The binder covered a surface of sarcosine oxidase subunit gamma, from Alphaproteobacteria, made of beta strands and their neighbouring loops. The strands presented mostly small or nonpolar side chains, and the loops added several prolines and a histidine.

Target sequence: MDDAVTLETQSGFGLATVMARKCATDADLAALPGIPFAAPGRCTGDTGLTTISIGPRAWLAFAASGESQFAADLANALAGKASVSDQSSGYVIFKISGAKARKLLQRGVPIDLHPAAFPQGSAATTVIAHIGVVLWQDDADDAFNLAVFRSYAASFEHWFRTVAASL

Starting binder sequence: HNEKEVEVEADFYDYPIIVKVRKVGDYYYVNIKLDGNPIYLAIPIGEDVRSGLQWLEPFYPDFFEVFAKLVEKAIEEADKQ

Modelled complex:
């Protein structure tokens, strides 16, 4: 059995976009307990709440569970300092892991995934095989995570299988 | 040649936006840098630019229109080369 690279489709996850309101200062955001706001190009957090920087004062927020309830709970925790938009029904989350995960992804992505250029905790809004994704690698886990539009998920899976077979 | 990179830039809501486009094969490869945050895309040549960017709108609702205008401008300049 070849376990060089594995694709795992996540289920039951929470996913939301978070946009800091103009009236909220960086200090206001930093004072919010339990919310790990990632720096540009980064992701940070744990399975209960990971934030992925996507732009100035803008994040993708991910949790392993919660579905649309996650966005509602996160909005309450943000205490009016940010807007939250539920994305859990529109996207599929793939987790790609294994010794050849980076090699496989490098065949479809226009950015350098070498660990010196894309270390653990890195995040990017990019394409893979011309499919738009938000890509991040957990800072405690050597797996790559992708948020992909649900309508493109099957196309991404086919690409993955094709490239994996040729490794 | 289609290897030359075109760059356009603007300030929007005090955030600098730099768009770089290369025309390679059947695609425009687009790099948008939003206040230092890189966003990479590929848009098929001949496809409507807004259609190729639409997947970004849920993540960048305040910037989507300026992204579209800058990418259209950069593609127009790339097509002249």

All structures and binding effects described here were computed, not measured in a laboratory.

## Trial 1: Y15E and Y27H

Compared with the starting design, the binder carrying Y15E and Y27H showed about the same predicted affinity. On the binder's second strand, E15 lay against target P56 as the tyrosine had, and on the third, H27 still met target H130. Neither contact seemed to require tyrosine. The starting design remained the running best.

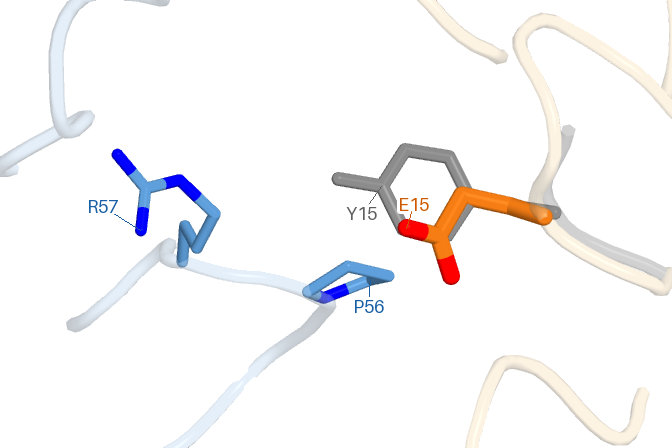
Y15E near target P56 and R57, with the old side chain in gray, the new one in orange and target residues in blue. Throughout, dashed lines are the polar contacts of just the one model drawn; a bond that most other predictions lack is treated as absent in the text.

## Trial 2: N37L and F59G

For N37L with F59G, the prediction was weaker binding than the running best. Binder N37, on the fourth strand, had touched target G55, while F59, on the first helix, had nestled among target T17, I54, L60, Y91 and V134. The variant could not be placed reliably and was dropped. Glycine probably left that largely nonpolar patch uncovered, although the two replacements were not separated.

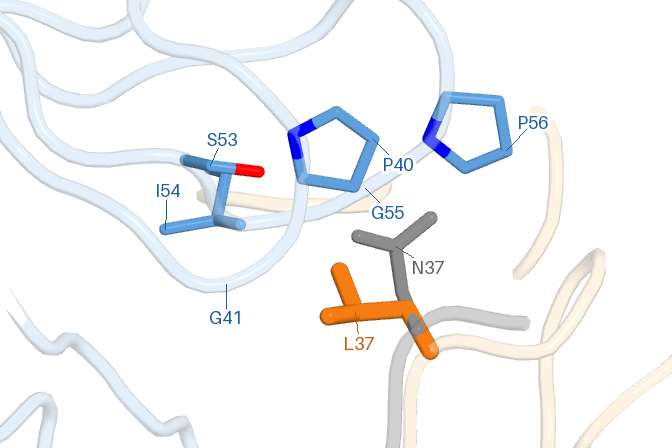
N37L beside target P40, G41 and S53 to P56.

## Trial 3: Y27F

Y27F against the running best was a tie in predicted binding. Phenylalanine kept the contact with target H130, suggesting that the tyrosine hydroxyl added little. The replacement was not kept.

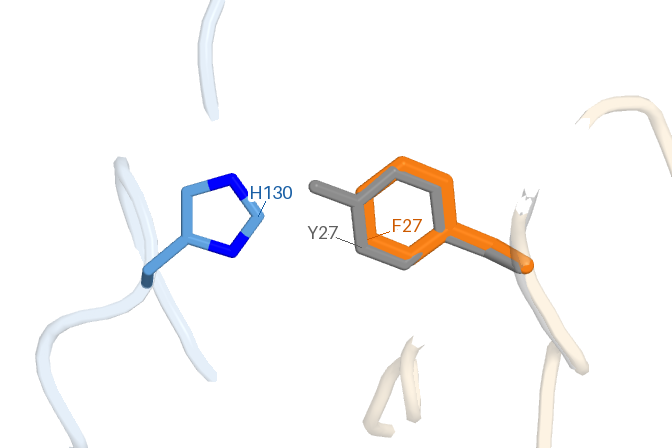
Y27F beside target H130, with the old binder laid onto the new pose.

## Trial 4: Y29E and Y40F

In the model, Y29E and Y40F left the binder about as sticky as the running best. Third-strand Y29 had rested on target H130 and hydrogen-bonded to it, whereas E29 found no lasting partner. Fourth-strand F40 lost target P110 but retained I111, T126 and the main-chain hydrogen bond to T125, which does not involve the side chain. Binder W55 gained a backbone hydrogen bond to target Y91. Neither replacement was carried forward.

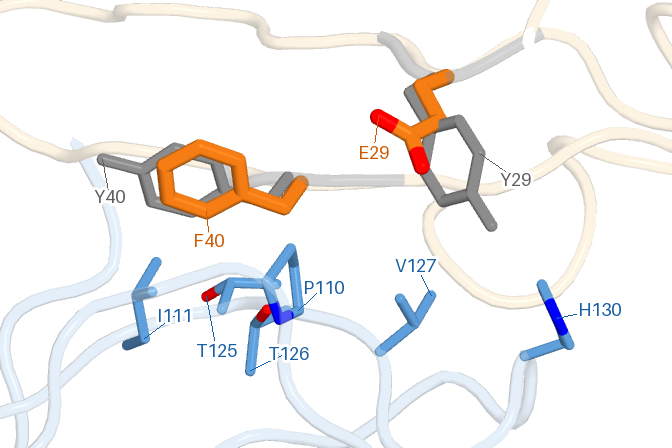
Y40F and Y29E with target P110, I111, T125 to V127 and H130.

## Trial 5: V6S

Relative to the running best, the binder carrying V6S showed essentially no change in predicted affinity. Neither valine nor serine at this first-strand position engaged the target consistently, and valine stayed.

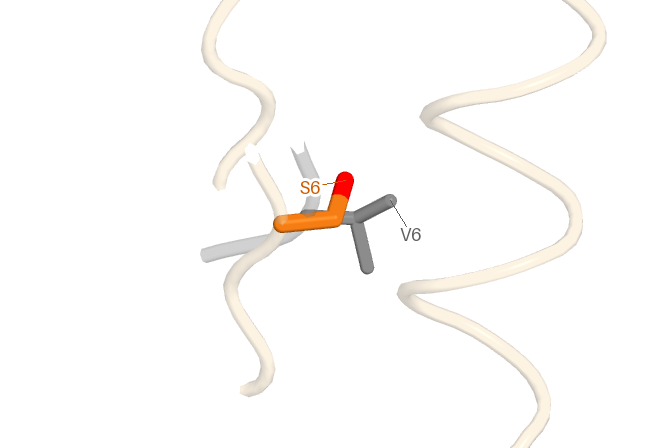
V6S, with no target residue close enough to draw.

## Trial 6: Y29D and D35L

The computed call on Y29D with D35L was no real difference from the running best. D29 gave up the tyrosine's contacts with target H130, while loop residue L35 touched target P56 as aspartate had. Binder P38 gained contact with target A124, and main-chain hydrogen bonds formed from P38 to target T125 and from binder Y40 to target V127. Binder W55 lost target V133. These gains and losses may have cancelled, and the pair was set aside.

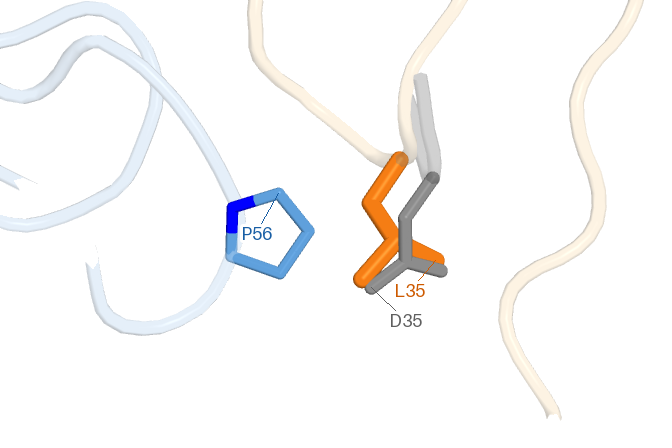
D35L beside target P56.

## Trial 7: I39A

Between I39A and the running best, the predicted advantage went to the running best. Isoleucine on the fourth strand had leaned on target T125, and the alanine variant gave no dependable bound structure. A lone methyl group was probably too short to cover the threonine. I39 was retained.

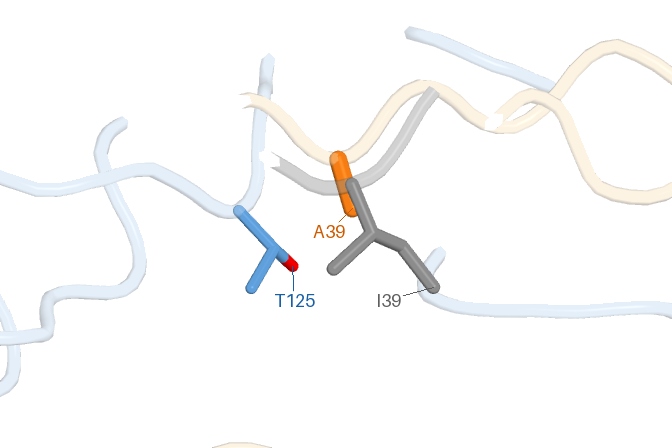
I39A beside target T125.

## Trial 8: D62P

D62P made the modelled binder neither more nor less sticky than the running best. Aspartate in this binder loop had only grazed target M19, and proline settled against it. The added nonpolar contact brought no evident benefit, and the replacement was not adopted.

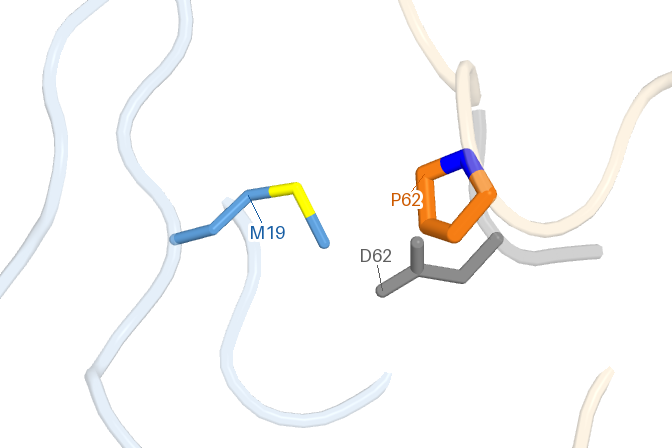
D62P beside target M19.

## Trial 9: N37M

In comparison to the running best, the binder carrying N37M gained predicted affinity. Asparagine had reached only target G55, but methionine lay along S53, I54 and G55. Binder W55 also gained a backbone hydrogen bond to target Y91. A longer, flexible, nonpolar side chain plausibly covered this target strand better than a short amide. The variant became the running best.

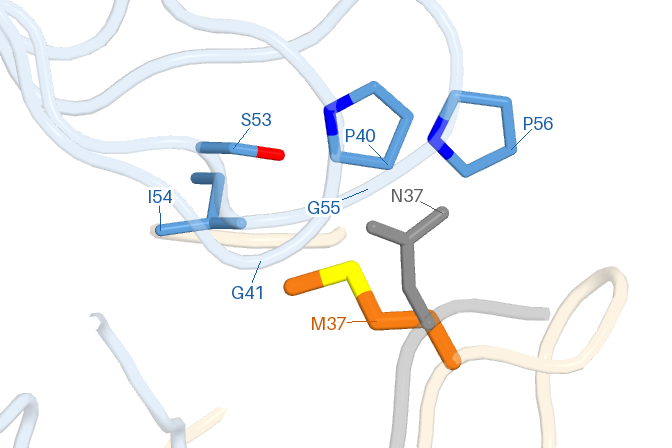
N37M beside target P40, G41 and S53 to P56.

## Trial 10: V6S

For V6S, now on the N37M background, the predicted call was no difference. Position 6 again made no persistent contact with the target, and the running best stood.

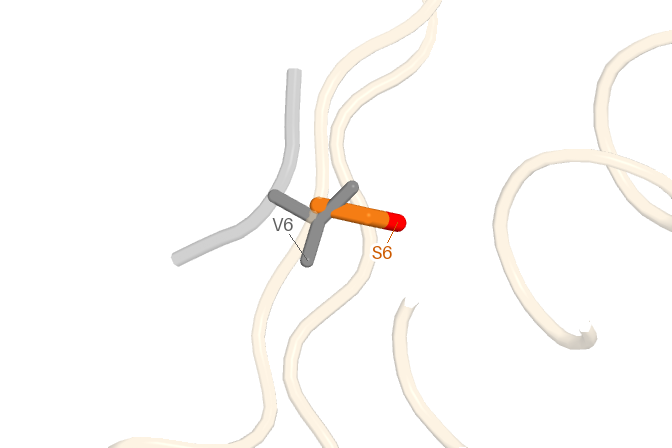
V6S, with no target residue near enough to be shown.

## Trial 11: F59E

F59E against the running best gave a large predicted advantage to the running best. No trustworthy complex emerged, so the glutamate's contacts were unknown. The phenyl ring had sat among target residues including I54, L60 and V134, where burying a charge would likely cost hydration with little in return. The replacement was discarded.

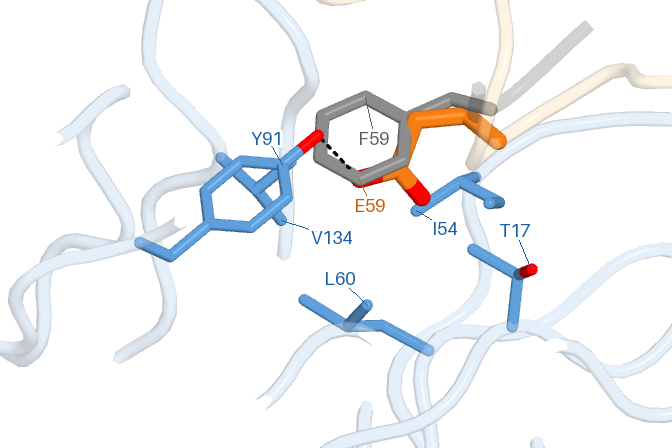
F59E with target T17, I54, L60, Y91 and V134.

## Trial 12: Y60F

Y60F was predicted to render the binder far less sticky than the running best. From the loop after the first helix, Y60 had pressed against target I54 and T125, hydrogen-bonding to the I54 backbone and to T125. Phenylalanine kept only the packing against I54. Because the residues differ by just a hydroxyl, that group appeared to be a key polar anchor. Tyrosine stayed.

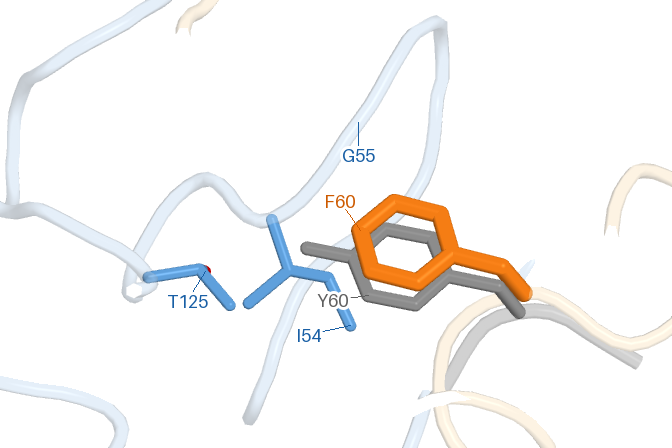
Y60F beside target I54, G55 and T125.

## Trial 13: Y27E

Compared with the running best, the binder carrying Y27E showed a large loss of predicted affinity. Ring packing against target H130 gave way to a hydrogen bond, and binder Y29 lost its hold on H130. Binder Y40 traded packing against target T126 for a main-chain bond to V127, while binder W55 and P58 picked up target T126 and F149, respectively.

Histidine and phenylalanine had been tolerated at position 27, as had loss of the Y29 contacts. Putting a negative charge in place of a ring may therefore have been the problem, though the contacts alone did not explain so large a drop. Y27E was not kept.

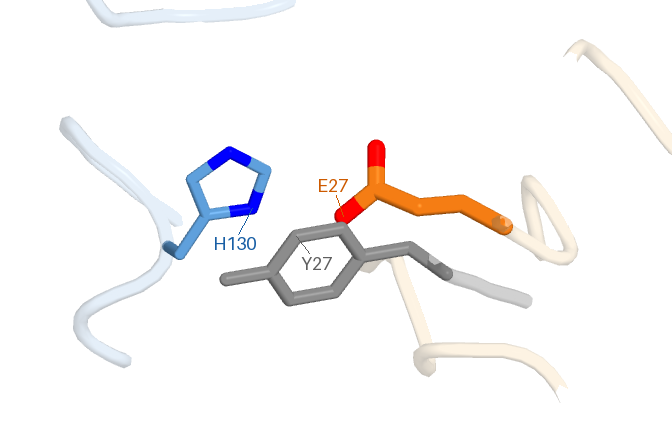
Y27E beside target H130.

## Trial 14: Y13L and W55F

The computed call on Y13L with W55F was worse than the running best. Binder loop position 13 had no stable target contact before or after. On the first helix, F55 kept target T125, G132 and V133 and added V134 and F149, but the backbone hydrogen bond to Y91 disappeared. Binder Y29 also stopped resting on target H130. These mixed changes did not clearly explain the loss or single out either replacement, and both were dropped.

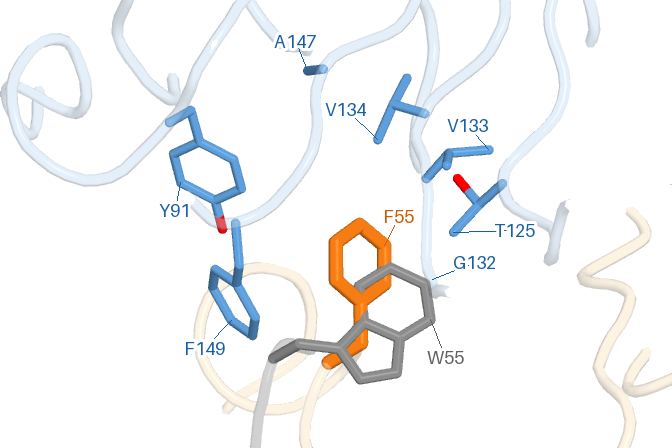
W55F among target Y91, T125, G132 to V134, A147 and F149.

## Trial 15: A42K and F59M

With A42K and F59M set against the running best, the predicted advantage went to the variant. On the fourth strand, A42 had touched target H130, whereas K42 lay against P110. M59 kept target V134 but exchanged the rest of the phenylalanine's patch for T125 and F149. Binder Y27 and Y29 left target H130, Y29 met target P110, and binder P38 gained target G41 and A124.

Lysine's long aliphatic stem may have suited the proline ring, and methionine offered a flexible nonpolar group, but neither was tested alone. Both entered the running best.

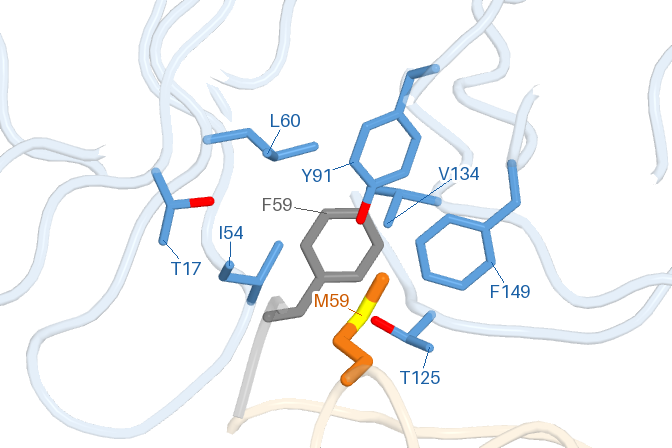
F59M among target T17, I54, L60, Y91, T125, V134 and F149.

## Trial 16: L41A

In the model, L41A rendered the binder much stickier than the running best. Fourth-strand leucine had pressed on target V127, while alanine only brushed V127 and P110. Binder M59 gained target G132 and V133, although binder Y40 lost a main-chain bond to target V127 and binder W55 lost target T125. Removing bulk may have let the binder seat more comfortably, but the size of the gain was not obvious from the contacts. L41A was carried forward.

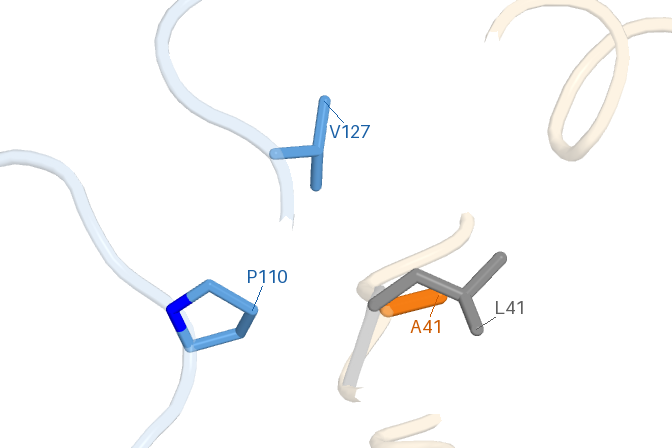
L41A beside target P110 and V127.

## Trial 17: Y29W and W55F

In comparison to the running best, the binder carrying Y29W and W55F showed about the same predicted affinity. W29 kept the contact with target P110, F55 kept those with T126, V127 and G132, and binder Y40 also reached P110. The new aromatic rings apparently covered much the same surface as the old ones. Neither replacement was adopted.

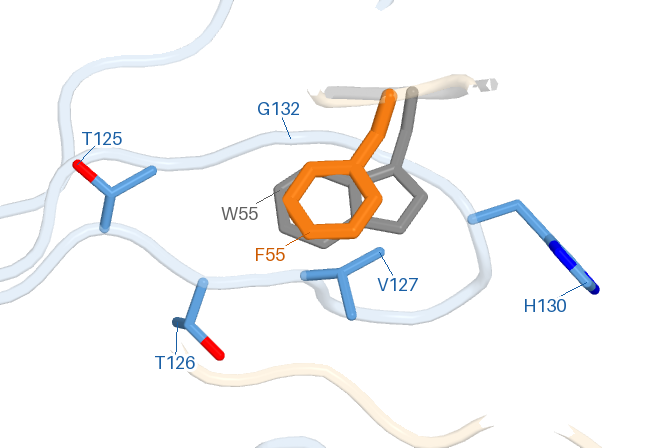
W55F beside target T125 to V127, H130 and G132.

## The final design

The overall best came from trial 16 and carried N37M, L41A, A42K and F59M. It was predicted to bind far better than the starting design, and its interface was modelled with confidence.

Final binder sequence: HNEKEVEVEADFYDYPIIVKVRKVGDYYYVNIKLDGMPIYAKIPIGEDVRSGLQWLEPMYPDFFEVFAKLVEKAIEEADKQ

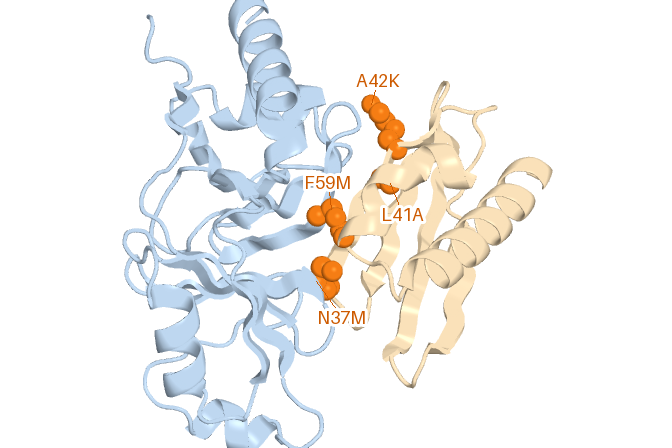
The whole final complex, with the target in pale blue, the binder in pale orange and side chains that differ from the start as orange spheres.

## What the target wanted from a binder

The predictions favored a binder strand paired with the target strand at T125, through the backbones of binder P38 and Y40. Along it, they favored a long nonpolar methionine at 37 to cover target S53 to G55, isoleucine over alanine at 39, and a small alanine over leucine at 41.

Beside that strand, they favored nonpolar side chains at binder 55, 58 and 59, covering target T125 to V127, G132, V133 and F149. Methionine at 59 was supported only together with lysine at 42. Tryptophan was the safer choice at 55, since phenylalanine appeared in one losing pair and one tie. Binder 60 needed tyrosine, with its hydrogen bonds to target I54 and T125. Binder positions 6, 15, 29, 35 and 62 tolerated the replacements tried.

The predictions argued most strongly against glutamate at binder 27 or 59 and against removing the Y60 hydroxyl. They also disfavored trimming I39 to alanine and, less certainly, glycine at 59.